Biochemist: The target is an AraC family transcriptional regulator, from a family of bacterial DNA-binding proteins. Where does our 74-residue minibinder sit on it? Here are the sequences.

Target: MRSEAFIHDLLDWIDNHIEGRLDLNTVSERAGYSKWHLQRMFKEHTGLPLGEYIRAEKLKKSADRLTNSDEPILNVAISLGFDSQQSFNRSFKRQFGQAPGAWRRTSSHAQSVESMHR

Starting binder: PEISDEQWNAISRLMIAYMPELEEVYKKYGDSPKTREAILKMLEKIEKELGIKFSEKDKEDGYADFIRYLKELQ

Here is the predicted structure of the unmutated complex.
């Protein structure tokens, strides 16, 4: 269907532009659709409104970087377009249930435990 | 003042919650003044619930999107 092909292309574009200042206005202008239309289409195809999708993807990328690098938490937050570490910490904790620093410690430990079970 | 991405996320959740009511109105009245009134009232409810104010462009875009979607359900 045309909307599925469109969504696939848009998701790919979002993934390639997730770093920096990606927001609903930018996606709306790129896609040529209103914010209302995009929110509905995204909910239908991904289970999340577009703005929630973008935020969740940014936080997923941040979690991966925290697990796999020593990069300062502030640098991770800024590279993904958060206004401050304080804002990032709140959003991260809301999504993952723990602060970014704690996540780094536990996710690195969890990876080690999984490796031992192989 | 510009509505934030987080506020747009909340708007989207309310849109989904209100859509069944609008579907029933559209089924009964079609693209008519009654359906237009129902859509505008839902936008006002969203404004009150979230403490926000839509621009005139946001309202126009919202109305157009609701009507297009409701037509597609026919």
């Amino acid at each position: 269907m045309r909307s599925e092909a469109f969504i696939h292309d848009l998701l790919d574009w979002i993934d390639n532009h997730i770093e920096g200042r990606l927001d609903l206005n930018t996606v709306s202008e790129r896609a040529g659709y209103s914010k209302w239309h995009l929110q509905r289409m995204f909910k239908e195809h991904t289970g999340l409104p577009l703005g929630e999708y973008i935020r969740a993807e940014k936080l997923k990328k941040s979690a991966d970087r925290l697990t796999n690098s020593d990069e300062p938490i502030l640098n991770v937050a800024i590279s993904l377009g958060f206004d401050s570490q304080q804002s990032f910490n709140r959003s991260f904790k809301r999504q993952f249930g723990q602060a970014p620093g704690a996540w780094r410690r536990t996710s690195s430990h969890a990876q080690s435990v999984e490796s031992m079970h192989r | 003042p510009e509505i934030s991405d987080e506020q747009w996320n909340a708007i989207s959740r309310l849109m989904i919650a209100y859509m069944p009511e609008l579907e029933e109105v559209y089924k009964k009245y079609g693209d008519s003044p009654k359906t237009r009134e129902a859509i505008l009232k839902m936008l006002e409810k969203i404004e009150k619930e979230l403490g926000i104010k839509f621009s005139e462009k946001d309202k126009e875009d919202g109305y157009a999107d609701f009507i297009r979607y409701l037509k597609e359900l026919q």

Structural biologist: The site is mostly helical and takes in target residues D23 to N25, S34 to K43 and P49 to R55. The binder faces it mainly with helices 1 and 3. All structures and binding outcomes here are computed predictions, with nothing measured at the bench. Each mutant is compared with the template, meaning the best design so far.

Biochemist: What does F54I/R68L do to the starting binder?

Structural biologist: Predicted binding is about unchanged, so the template stays. Binder F54, in the loop before helix 3, rests against target W36. Binder R68, in helix 3, hydrogen-bonds to target H37 but lies near the like charge of target R40. Leucine would give up that bond and remove the repulsion, which might cancel out, but the mutant's position on the target is too uncertain to tell.

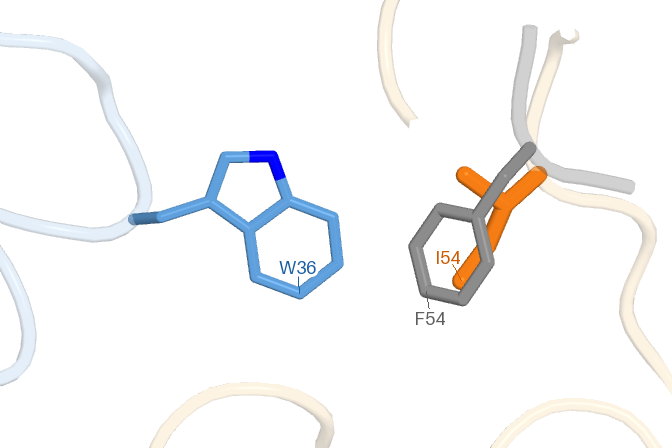
The F54I edit beside target W36, with the old side chain in gray, the new one in orange and the target in blue. The close-ups each come from a single predicted structure, whose polar contacts are dashed; the discussion ignores those that don't recur across predictions.

Biochemist: And F54D/D65P?

Structural biologist: The modelled interface deteriorates. In the template, D65 of helix 3 lies against target W36 and H37 and forms a salt bridge with target R40. The mutant cannot be placed reliably, so I can only infer the cause. Proline removes the charge and tends to break helices, while aspartate at 54 is a poor partner for an aromatic ring. Either could be responsible.

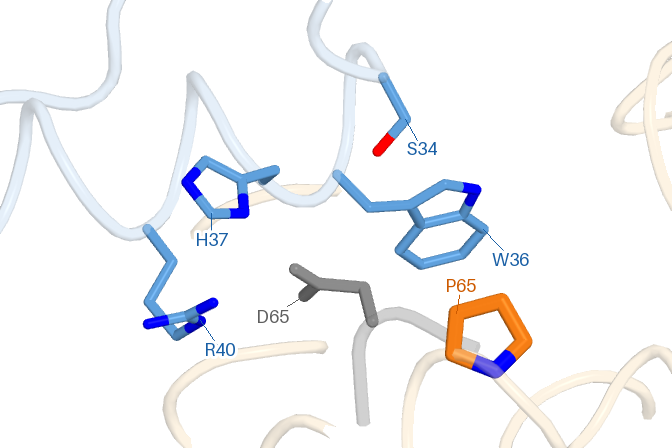
D65P laid onto the template's pose, with target S34, W36, H37 and R40.

Biochemist: How does N9D, in helix 1, fare?

Structural biologist: Predicted affinity increases greatly, and this mutant becomes the template. The asparagine touches target G51 and E52 and hydrogen-bonds to the E52 backbone. Aspartate bonds to the backbone of both, adds a hydrogen bond to target Q39, touches P49 and forms a salt bridge with R55. Binder S12 loses its contact with P49. The side chain is nearly the same size, so the gain probably comes from the carboxylate, which suits backbone NH groups and a nearby positive charge.

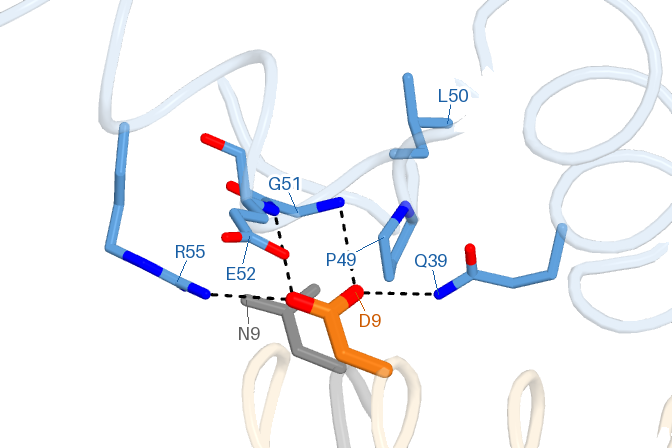
N9D among target Q39, P49, L50, G51, E52 and R55.

Biochemist: What about D9E/I46V?

Structural biologist: Predicted binding is reduced. Glutamate still reaches target R55 and the E52 backbone, but loses the hydrogen bonds to Q39 and G51 and brings its charge close to that of E52. Binder W8 and S12 also lose their contacts with Q39. Position 46, in helix 2, has no consistent target contact with either side chain. I suspect glutamate is too long here, though I46V could affect the binder's own packing.

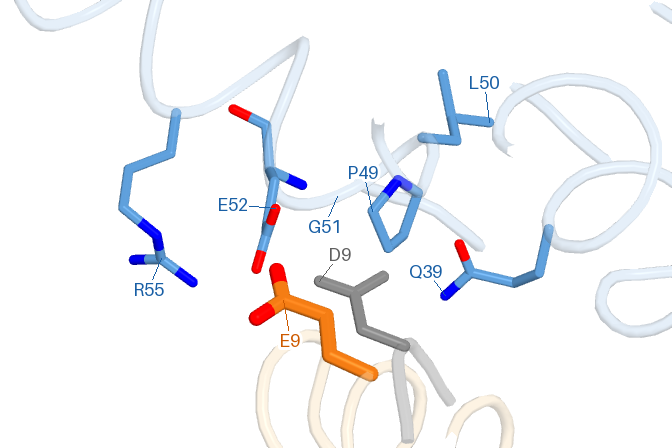
D9E with target Q39, P49, L50, G51, E52 and R55.

Biochemist: What happens with R13A/L43M?

Structural biologist: The modelled interface improves, and both edits join N9D in the template. R13 in helix 1, which pairs with target E52 in the starting binder, only grazes target P49 once D9 is present, and alanine makes no lasting contact. In helix 2, methionine at 43 lies against target W36 just as leucine does. Binder R68 now leans on target H37, though close to the positive R40. These small shifts do not clearly explain the gain or show which edit supplies it.

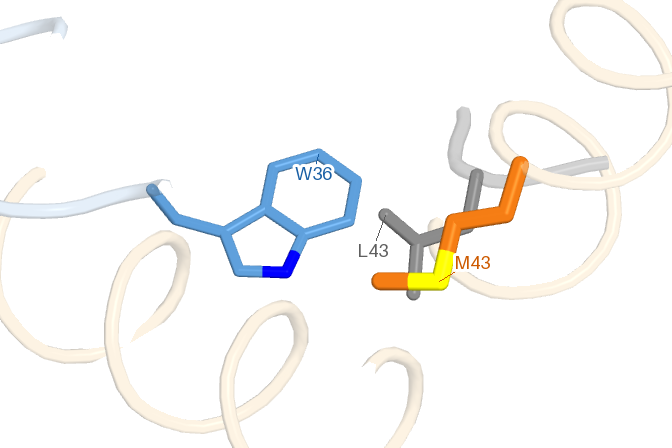
L43M next to target W36.

Biochemist: And F54G on its own?

Structural biologist: That edit is predicted to be severely damaging. Glycine loses the phenylalanine's contact with target W36, and the effect spreads: binder D65 comes off W36, D61 off target S34 and D5 off target D23. New helix 1 contacts with target Q39, K43 and E44 do not compensate. Removing the ring probably leaves a cavity and loosens the loop that positions helix 3.

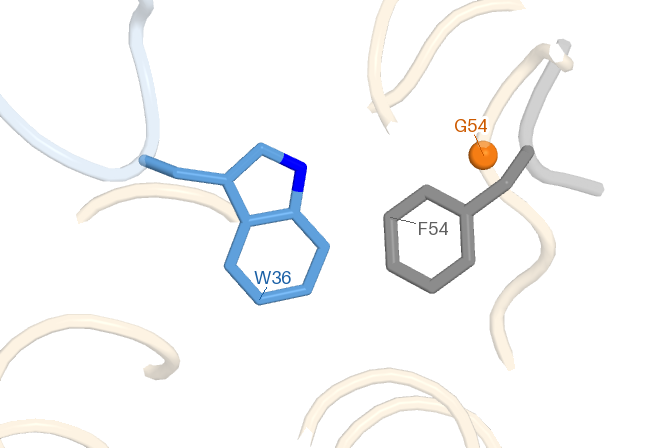
F54G next to target W36.

Biochemist: How about W8E/D58W?

Structural biologist: Predicted affinity decreases sharply, and no dependable bound arrangement emerges. In the template, W8 of helix 1 nestles against target L24, K35 and W36, with a backbone hydrogen bond to Q39. D58 of helix 3 makes a backbone hydrogen bond to W36. Glutamate would put a charge into largely nonpolar packing, and tryptophan at 58 may crowd W36, but their effects cannot be separated.

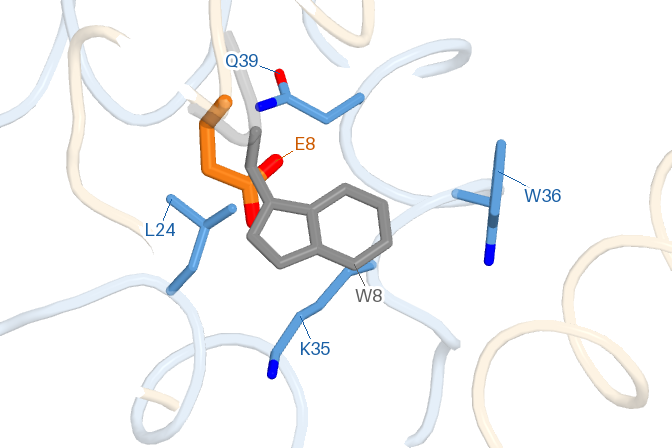
W8E laid onto the template's pose, with target L24, K35, W36 and Q39.

Biochemist: What does F54L do?

Structural biologist: It is predicted to be tolerated, with no clear gain, so the template keeps F54. Leucine takes over the contact with target W36. Together with the isoleucine, aspartate and glycine mutants, this suggests that the position needs hydrophobic bulk, which need not be aromatic.

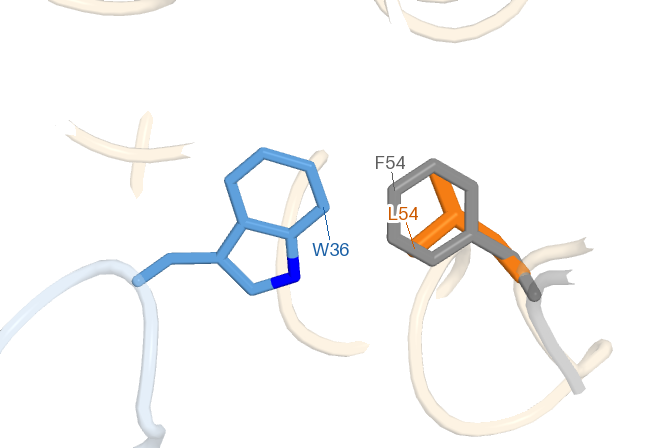
F54L next to target W36.

Biochemist: And E2N/D9N?

Structural biologist: Predicted binding is greatly reduced. Binder E2, in the opening loop, only brushes target N25, and asparagine there has no stable contact. At position 9, asparagine still touches target G51 but loses the hydrogen bonds and the R55 salt bridge. Binder S12 regains target P49, while R68 leaves target H37. Since N9D alone gives a large predicted gain, its reversal is the likelier cause.

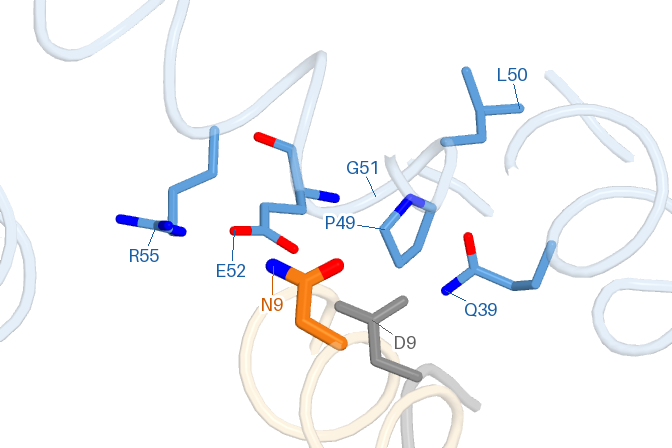
D9N among target Q39, P49, L50, G51, E52 and R55.

Biochemist: What comes of W8F/M15W, both in helix 1?

Structural biologist: The modelled interface deteriorates badly, leaving no trustworthy placement to inspect. In the template, M15 lies across target W36 and R40, while W8 also borders W36. Phenylalanine may underfill the space at 8, and a rigid tryptophan may overfill the space of a flexible methionine. Staying hydrophobic does not guarantee a fit.

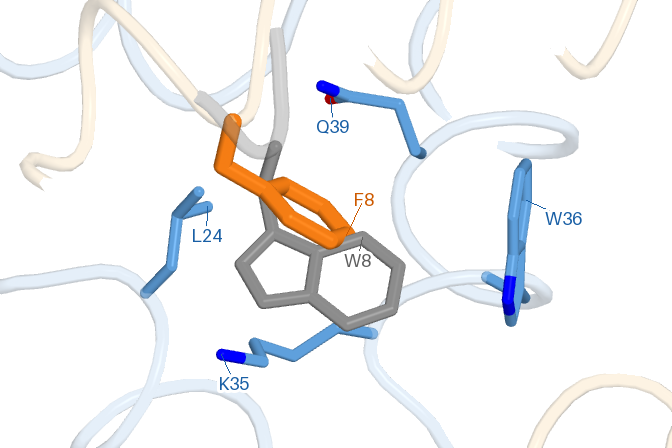
W8F with target L24, K35, W36 and Q39.

Biochemist: And G62W/Y69W, in helix 3?

Structural biologist: This pair is predicted to be highly damaging. Binder G62 makes only glancing contact with target W36, and Y69 rests on target R40. The mutant's binding geometry is uncertain. A glycine can matter for the room it leaves, so tryptophan at 62 may block the approach of W36, although the larger ring at 69 could also fit poorly.

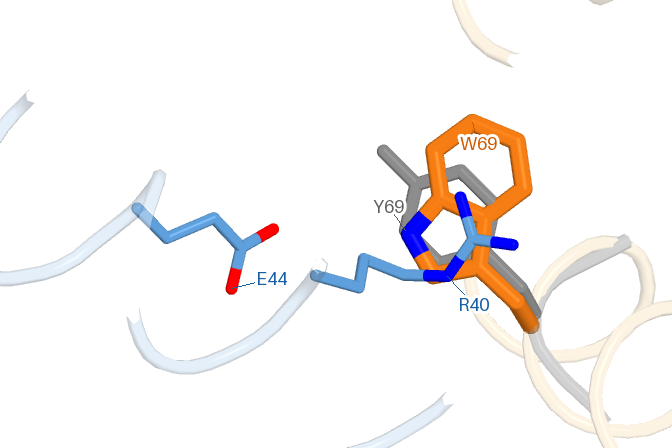
Y69W laid onto the template's pose, with target R40 and E44.

Biochemist: What about W8F/D9E?

Structural biologist: There is a large decrease in predicted affinity. The new contacts cannot be read with confidence, but in the template these neighbours span the site from target L24 to R55, and both hydrogen-bond to Q39. Shrinking one and lengthening the other plausibly unseats helix 1, conservative as each edit looks.

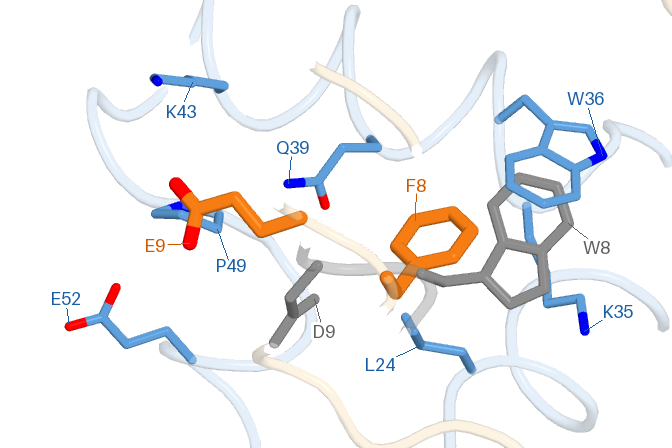
W8F/D9E with target L24, K35, W36, Q39, K43, P49 and E52.

Biochemist: How does D5H/D65Q turn out?

Structural biologist: Predicted binding is much reduced. D5 in helix 1 touches target D23 and L24 and hydrogen-bonds to the L24 backbone. Histidine bonds to the L22 backbone instead and also reaches target G51 and I54. Glutamine at 65 hydrogen-bonds to target H37 but gives up the W36 contact and the R40 salt bridge. Binder D58 gains a salt bridge with target K35, yet binder W8, D9 and I16 lose their links to Q39, R55 and K43, respectively. The histidine may displace helix 1, or the lost charge may weaken the hold of helix 3.

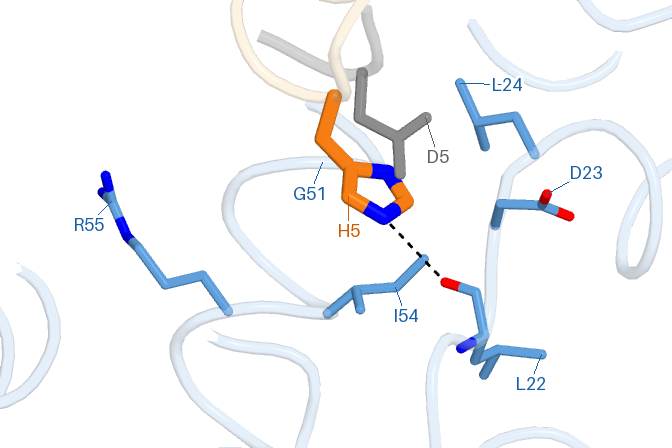
D5H with target L22, D23, L24, G51, I54 and R55.

Biochemist: And E6D/W8F?

Structural biologist: Predicted affinity decreases. Phenylalanine keeps the contacts with target L24, K35 and W36, but the backbone hydrogen bond to Q39 disappears. E6 in helix 1 has no regular partner, whereas aspartate there pairs with target R55, and binder D9 loses that salt bridge. Binder M15 also leaves target R40, while D61 gains W36. The new salt bridge thus looks like a swap, and the smaller ring may seat the helix less well.

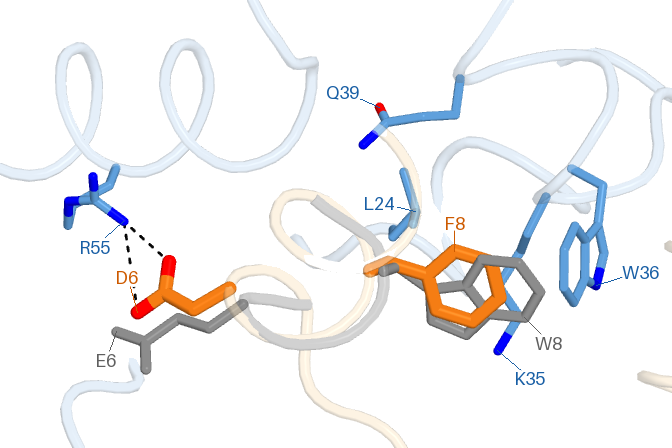
E6D/W8F with target L24, K35, W36, Q39 and R55.

Biochemist: What does S12L/F66M do?

Structural biologist: It is predicted to be advantageous, and both edits enter the template. Serine at 12, in helix 1, touches only target Q39, while leucine extends to K43 and P49. In helix 3, F66 lies against target W36, which methionine hardly reaches. Leucine covering the proline ring and the lysine's hydrocarbon stem is a plausible reason, though neither edit appears alone. Binder D9 loses its R55 salt bridge here too, so its hydrogen bonds may matter more than that pairing.

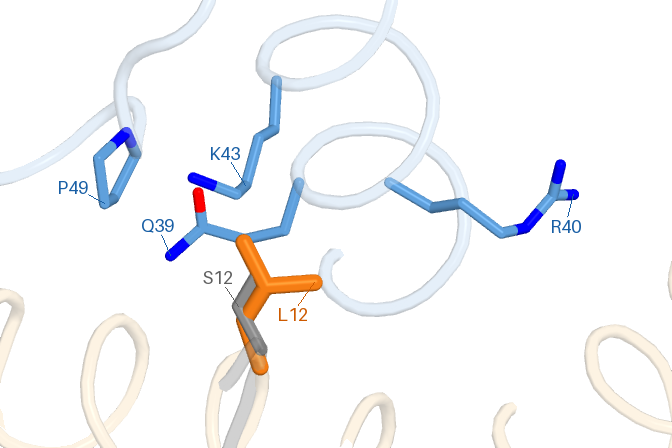
S12L with target Q39, R40, K43 and P49.

Biochemist: And W8F/M43L?

Structural biologist: The modelled interface deteriorates severely, and the binder has no well-defined position. Both template residues contact target W36, with W8 also reaching L24, K35 and Q39. Leucine at 43 is compatible with the earlier templates, whereas every mutant lacking W8 falls behind. That points toward W8F, although it always comes with another edit.

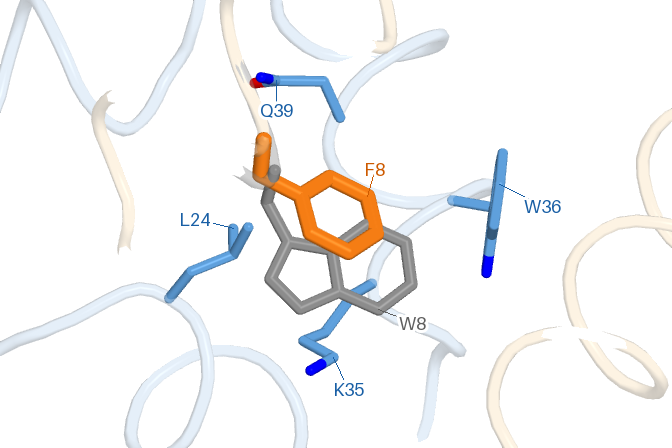
W8F beside target L24, K35, W36 and Q39.

Biochemist: Which design is best overall?

Structural biologist: The one carrying N9D/S12L/R13A/L43M/F66M. Its predicted binding is greatly improved over the start, and its interface is modelled with confidence.

Final binder: PEISDEQWDAILALMIAYMPELEEVYKKYGDSPKTREAILKMMEKIEKELGIKFSEKDKEDGYADMIRYLKELQ

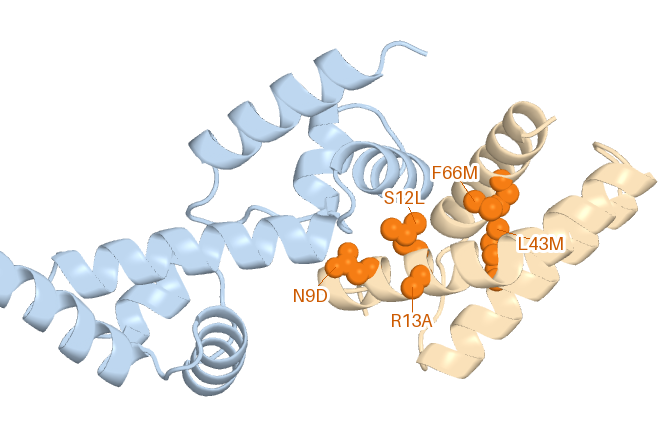
The whole final complex, with the target in pale blue, the binder in pale orange and the side chains that differ from the start as orange spheres.

Biochemist: So what does this target want from a binder?

Structural biologist: The predictions favor a fitted hydrophobic pocket around target W36, formed by binder W8, I11, M15, M43 and F54. Tryptophan seems preferred at 8, while phenylalanine or leucine serves at 54. The clearest polar preference is aspartate at 9, whose short carboxylate meets target Q39 and the backbone of G51 and E52. Leucine at 12 appears to suit the patch by target K43 and P49. Acidic side chains complement the target's arginines, with binder D65 and E72 at R40 and E6 at R55, though their individual worth is not isolated.

The predictions argue against emptying position 54 and against neutralizing or lengthening D9. With less certainty, because those edits come in pairs, they also disfavor replacing W8, D5 or D65, putting a charge at 54, and crowding W36 with tryptophan at binder positions 15, 58 or 62.